# Designing a nanobody against TnpV protein

Target, TnpV protein: MKSIYEEADGTYTRQGDYKLPDLKIPTEREVKIGVWGQRYRRHLKQHHRIQYYNLLTAGTLNEHLAEVDQQAERLFQSLVSVLSKQENVTEDLKAKHPMEWVQKMNNIRNRVAEIVNNELIFV

Starting nanobody (numbered sequentially, not by an antibody scheme): QLQLVESGGGLVQAGGSMRLSCAASRNFIGLKLGWHRQAPGKQRELVAKIQATITEYADSVKGRFTISRDNTKNTVYLQMNSLKVEDTAVYYCAADDVSTDESYWGQGTQVTVSS

This is the structural model for those sequences.
Amino acid sequence: MKSIYEEADGTYTRQGDYKLPDLKIPTEREVKIGVWGQRYRRHLKQHHRIQYYNLLTAGTLNEHLAEVDQQAERLFQSLVSVLSKQENVTEDLKAKHPMEWVQKMNNIRNRVAEIVNNELIFV
Amino acid sequence: QLQLVESGGGLVQAGGSMRLSCAASRNFIGLKLGWHRQAPGKQRELVAKIQATITEYADSVKGRFTISRDNTKNTVYLQMNSLKVEDTAVYYCAADDVSTDESYWGQGTQVTVSS
Repeated sequence: MKSIYEEADGTYTRQGDYKLPDLKIPTEREVKIGVWGQRYRRHLKQHHRIQYYNLLTAGTLNEHLAEVDQQAERLFQSLVSVLSKQENVTEDLKAKHPMEWVQKMNNIRNRVAEIVNNELIFV
Repeated sequence: QLQLVESGGGLVQAGGSMRLSCAASRNFIGLKLGWHRQAPGKQRELVAKIQATITEYADSVKGRFTISRDNTKNTVYLQMNSLKVEDTAVYYCAADDVSTDESYWGQGTQVTVSS
């Protein structure tokens, strides 16, 4: 019997001795899902259980996670680029004052990560 | 597909204010949203753009125009203050999906600033 986390009916918490239906989870193509997608998967499973299991039983979960992962990575890169330009964190700064550059870039990355989390991940 | 519809344009006296709205047919979370304008006989130019909470403005409108969005209404706004005759143009709403390289444009709304 496939042991599946497939109480597929949106029941909020199912524990203990409930007999699960013999549901098959469709096989999905393996895709690489980065940090953003894994974070989103955890959030979706914990806070949007009906949506999570609908995607899982439809066989579209990994595709959806990959889409969100790619969207988040692109947003992250785009916003880091914009803020680096606006705050004059440049290649010239890196060459002349590398430790200041690292500090400023890390600050930008942290702020952008929070924006991406709030915009796309913890929704 | 994402459809964009602009509204709020019209005639306004120099020094006046106007707010443009752009309604999207679906949510635009994650997209780069912006306003462009095209005056008669000129090329279309960027006015303002917003991605998440980060905004950018053309130098010619800084301090006078403010771009904003309301995700719950799927709407992008351009608040235009201290309008000048040179702001006269057709204003276009645009959305770019950097993950798919797709761009979406509205049909435009005319803004005419009279002296």

All structures and outcomes here are computed predictions, with no measured affinities behind them.

## 1. G30M, A52K and V98Q

In the starting nanobody, the first parent, A52 in CDR2 rests against target E119. G30 in CDR1 grazes target Q71, L75 and E119, and V98 in CDR3 grazes target R74. What happens when all three grow?

Result: The modelled interface deteriorates sharply, and the parent stays. No reliable pose emerges. Crowding near target E119 is plausible, but no single substitution can be blamed.

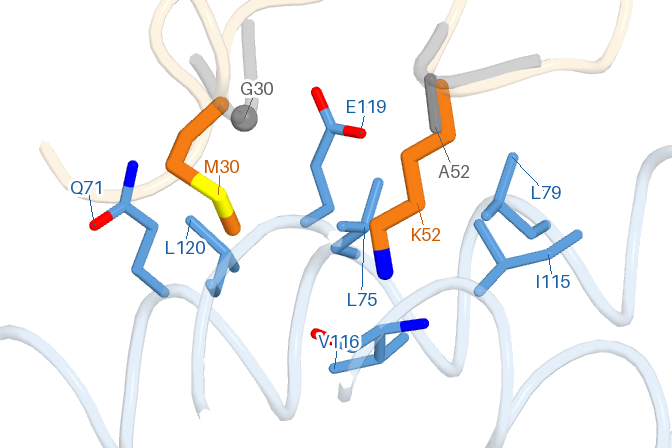
A52K and G30M are overlaid on the parent's pose near target Q71, L75 and E119, with old side chains gray, new ones orange and target residues blue. The close-ups each come from a single predicted structure, whose polar contacts are dashed; the text goes by what most predictions agree on, which may be fewer bonds.

## 2. G30E, K32I and S99K

Binder G30 lightly touches target Q71, L75 and E119, while K32 in CDR1 brushes target S78 and S99 in CDR3 brushes target R74. How does rearranging charge at these positions play out?

Result: The modelled interface deteriorates greatly, so the mutant is dropped. It cannot be placed with confidence. Glutamate may not fit where glycine does, or lysine may repel target R74.

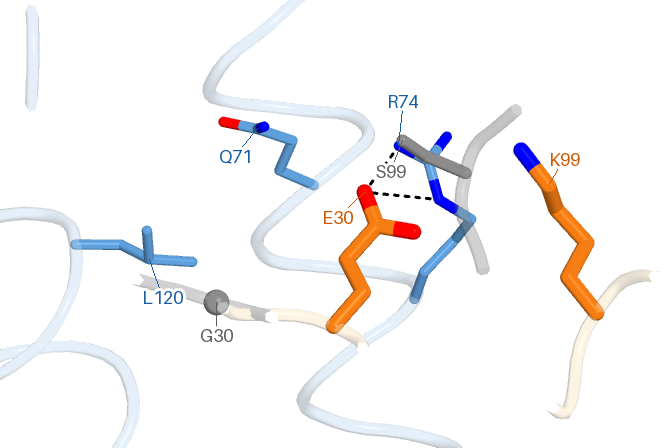
G30E and S99K are shown with target Q71, R74 and L120.

## 3. G30F, Q51M and A52R

Q51 in CDR2 lies against target L75 and L79 and hydrogen-bonds to target S78. Binder A52 contacts target E119, which binder G30 only skims. What follows from replacing all three?

Result: A large deterioration of the modelled interface leaves the parent in place. The pose is uncertain. As in the first mutant, enlarging binder positions 30 and 52 may hold the loops off the target.

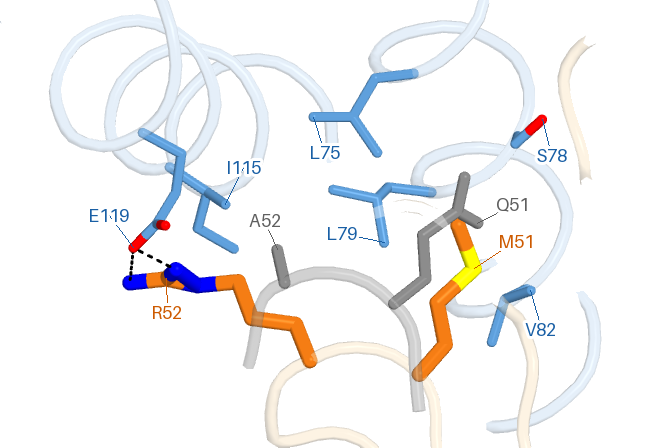
A52R and Q51M appear beside target L75, S78, L79 and E119.

## 4. I29G, Q51W and E56D

I29 in CDR1 contacts target E119 and L120, and its backbone hydrogen-bonds to target Q71. In CDR2, Q51 meets target L75, S78 and L79, and E56 leans on target V82. How does this combination fare?

Result: The modelled interface deteriorates, and the parent is kept. Without a dependable pose, the effect of tryptophan's bulk is unclear, and it is not separated from that of the two shortened residues.

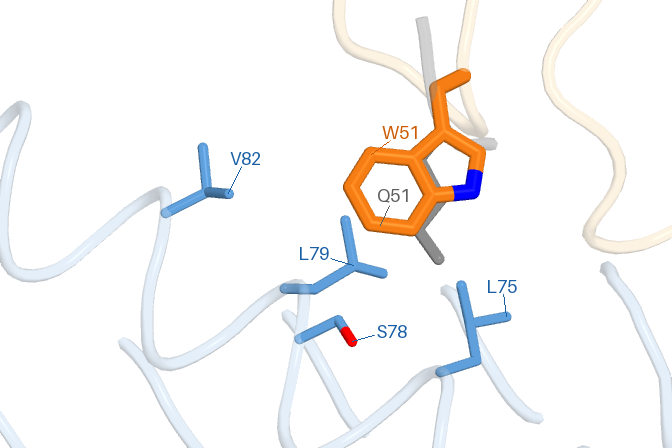
Q51W is drawn among target L75, S78, L79 and V82.

## 5. Q51L, I54V and V98L

Binder Q51 hydrogen-bonds to target S78 beside target L75 and L79. I54 in CDR2 contacts target L79, L83 and I115, and binder V98 just reaches target R74. What do these aliphatic replacements do?

Result: The modelled interface improves, and this mutant becomes the parent. Binder L51 nestles against target L75, S78 and L79. Binder V54 keeps target L79 and L83 but loses I115, and the backbone of binder L98 hydrogen-bonds to target R74. Leucine probably suits the nonpolar helix face better than glutamine, although its contribution is not isolated.

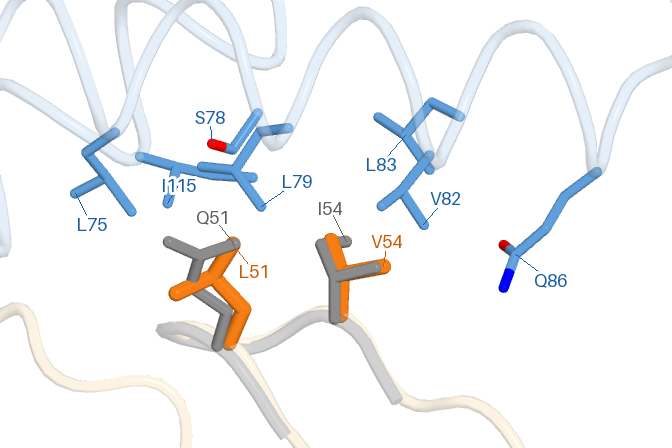
I54V and Q51L are shown against target L75, S78, L79, L83 and I115.

## 6. L98P

Binder L98 makes a backbone hydrogen bond to target R74. What is the effect of proline, which restricts the backbone?

Result: The modelled interface is essentially unchanged, and the parent keeps L98. Binder P98 lacks the hydrogen bond and only brushes target S78, suggesting that this bond contributes little here.

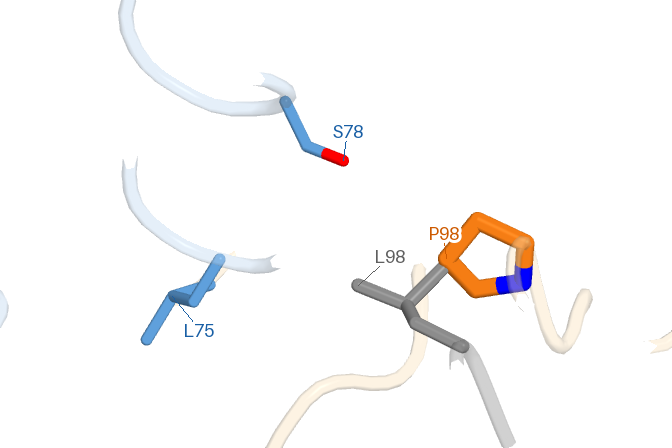
L98P appears with target L75 and S78.

## 7. L51K

Binder L51 sits against target L75, S78 and L79. How does lysine fare there?

Result: The modelled interface deteriorates severely, so L51 stays. No trustworthy pose is found. The likely cost is stripping water from a charged group to bury it beside two leucines.

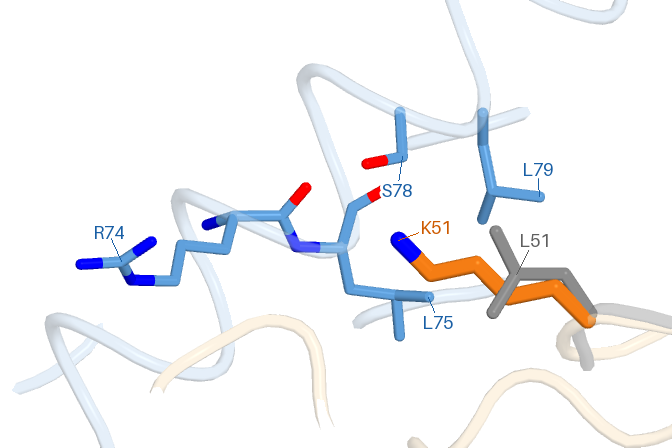
L51K is overlaid on the parent's pose beside target R74, L75, S78 and L79.

## 8. I29N, L51I and A52Y

Binder I29 and A52 both contact target E119, and the I29 backbone bonds to target Q71. Binder L51 covers target L75, S78 and L79. What comes of an amide, a leucine isomer and an aromatic ring?

Result: The parent stands, as the modelled interface deteriorates greatly. The mutant has no convincing placement. Tyrosine may overfill binder position 52, though either accompanying substitution could also matter.

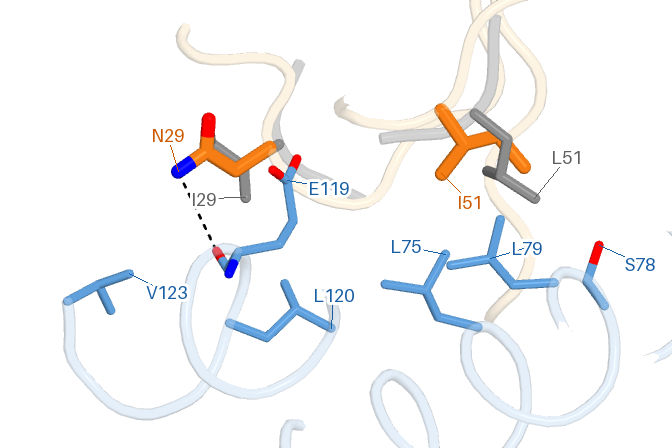
I29N and L51I are drawn with target L75, L79, E119 and L120.

## 9. S99V

Binder S99 makes only glancing contact with target Q71 and R74. What changes with valine?

Result: The modelled interface improves greatly, and V99 is carried forward. It fits against target Q70, Q71 and R74, while neighbouring binder L98 gains contact with target L75. Glutamine and arginine have hydrocarbon stretches below their polar tips, which probably give valine a surface to settle on.

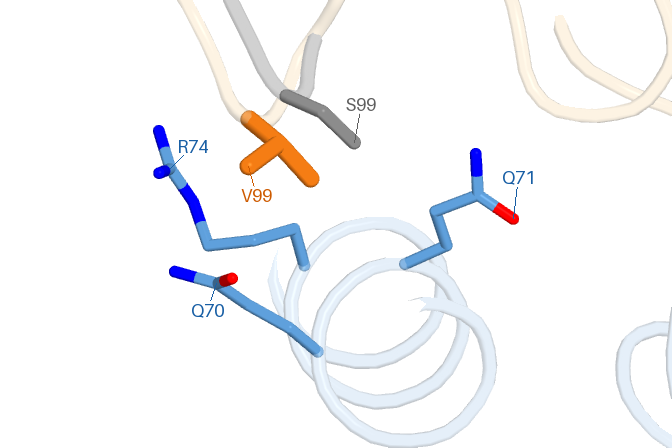
S99V is shown beside target Q70, Q71 and R74.

## 10. I29A

In this parent, binder I29 lies against target E119 and L120. What does trimming it to a methyl group do?

Result: An improvement in the modelled interface makes this mutant the parent. Binder A29 retains contact with target E119 but not L120, and the backbone of binder G30 gains a hydrogen bond to target E119. The smaller side chain may let CDR1 approach more closely.

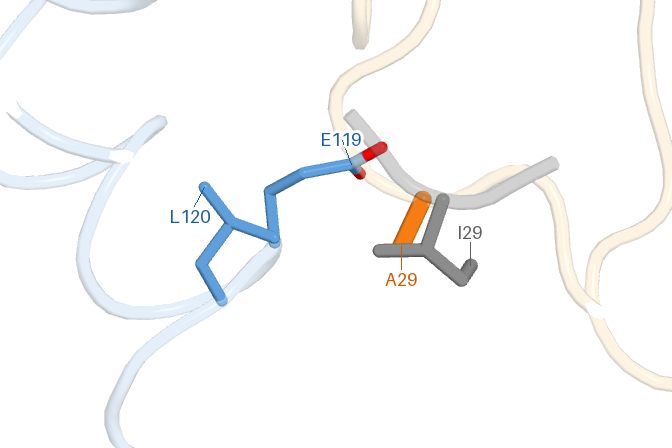
I29A appears next to target E119 and L120.

## 11. A29S

Binder A29 touches target E119. What happens when serine adds a hydroxyl?

Result: The modelled interface deteriorates sharply, and A29 is retained. Binder S29 makes no persistent target contact. Its hydroxyl may favor water over this site, though one lost contact hardly explains so large an effect.

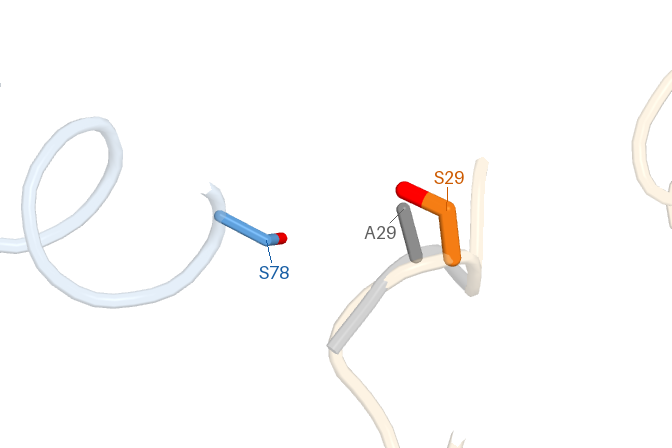
A29S is shown with target S78, with the parent overlaid on the mutant's pose.

## 12. L51Y

Binder L51 occupies the patch formed by target L75, S78 and L79. How does an aromatic side chain compare?

Result: Deterioration of the modelled interface is large, and leucine remains. The pose shifts, with binder Y51 meeting target L75, I115 and E119. Binder A29 and G30 lose their hold on target E119, and binder L98 no longer rests against target R74. The ring seems too large for the original arrangement.

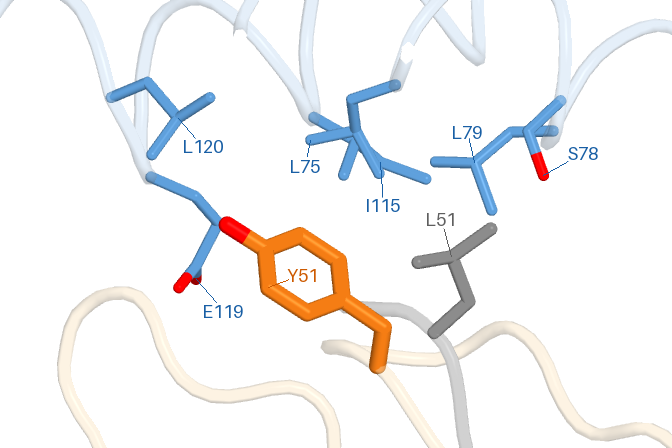
L51Y is drawn among target L75, L79, I115 and E119.

## 13. K32E

Binder K32 has no lasting contact with the target in this parent. What does reversing its charge do?

Result: The modelled interface holds about steady, and the parent keeps K32. Binder E32 is equally unengaged, so this position probably lies outside the working interface.

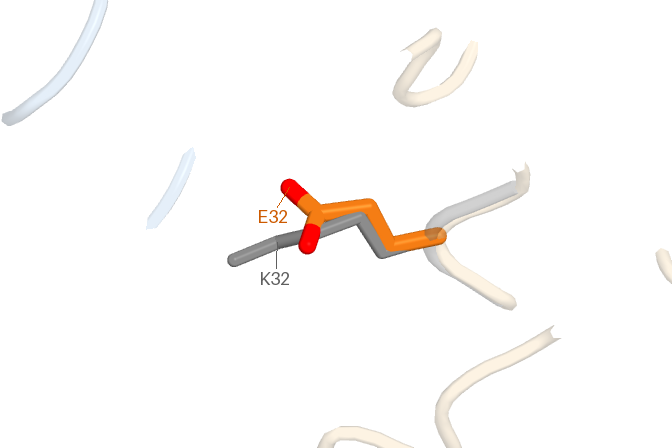
K32E is shown with no target residue near enough to draw.

## 14. A52G

Binder A52 rests against target E119. What follows from removing its methyl group?

Result: The modelled interface deteriorates heavily, so alanine stays. No pose is predicted with confidence. Glycine may both remove a close contact and make CDR2 too flexible.

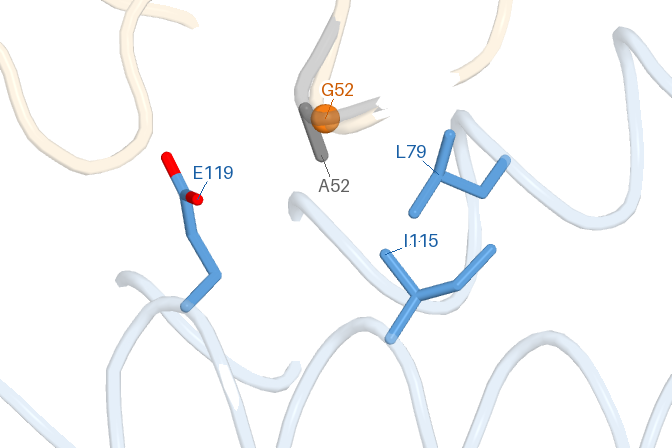
A52G is overlaid on the parent's pose near target L79, I115 and E119.

## 15. A52M

Binder A52 reaches target E119 with a very short side chain. How does long, flexible methionine fare?

Result: Here too the modelled interface deteriorates greatly, and the parent is kept. The nanobody adopts a different pose, with its M52 against target R74 and L75. The original site apparently has little room beyond a methyl, consistent with the mutants carrying lysine, arginine or tyrosine there.

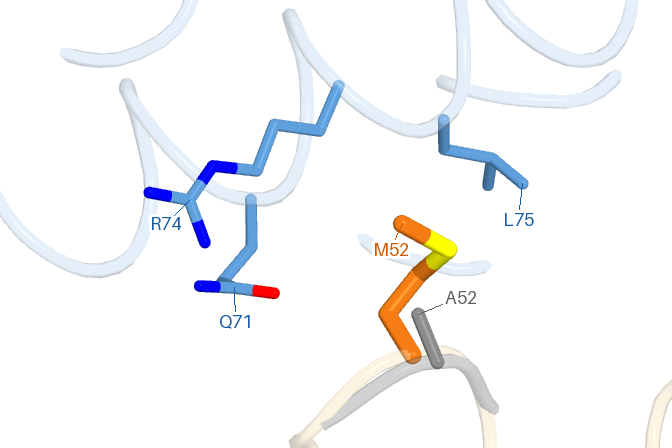
A52M appears with target Q71, R74 and L75, with the parent overlaid on the mutant's pose.

## 16. E56D

Binder E56 leans on target V82. What happens if the charge is kept but the side chain is one carbon shorter?

Result: The modelled interface deteriorates steeply, and E56 remains. As with the earlier mutant containing E56D, no reliable pose emerges. Aspartate may be too short to cover target V82, or may bring its charge too near that nonpolar residue.

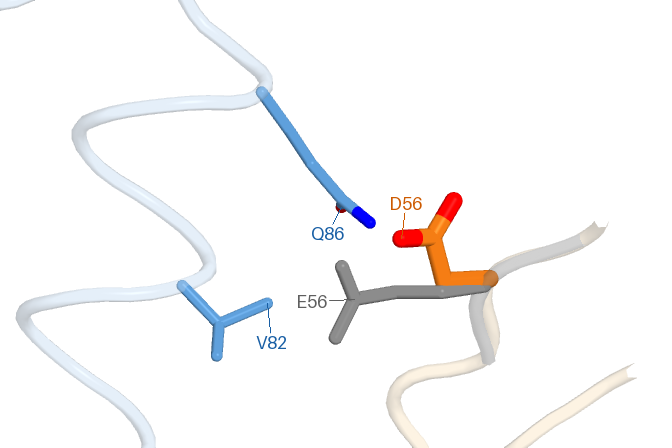
E56D is overlaid on the parent's pose beside target V82 and Q86.

## The final design and what this target wants

The best design is mutant 10, which carries I29A, Q51L, I54V, V98L and S99V. Its modelled interface is confidently predicted and greatly improved over the start.

Final sequence: QLQLVESGGGLVQAGGSMRLSCAASRNFAGLKLGWHRQAPGKQRELVAKILATVTEYADSVKGRFTISRDNTKNTVYLQMNSLKVEDTAVYYCAADDLVTDESYWGQGTQVTVSS

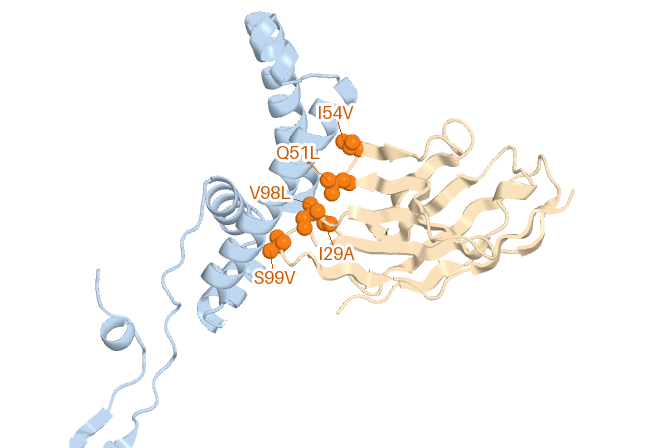
The final complex shows the target in pale blue and the binder in pale orange, with side chains that differ from the start as orange spheres.

The predictions favor modestly sized nonpolar side chains against the target's helices. These are leucine at binder position 51 on target L75, S78 and L79, and valine at binder position 99 on target Q70, Q71 and R74. Binder V54 covers target L79 and L83, and binder L98 covers target R74 and L75, although neither is shown to help on its own.

Around target E119, the predictions favor small binder residues: alanine at 29 and 52, and glycine at 30 with its backbone hydrogen bond. Binder position 56 is better served by glutamate than aspartate against target V82. Framework R69 forms a salt bridge with target E119, and the backbone of binder T55 hydrogen-bonds to target Q86, but neither position is tested.

In the binder, the predictions argue against lysine or tyrosine at 51, serine at 29, and either shrinking or enlarging A52. Reversing the charge at binder position 32 makes little predicted difference.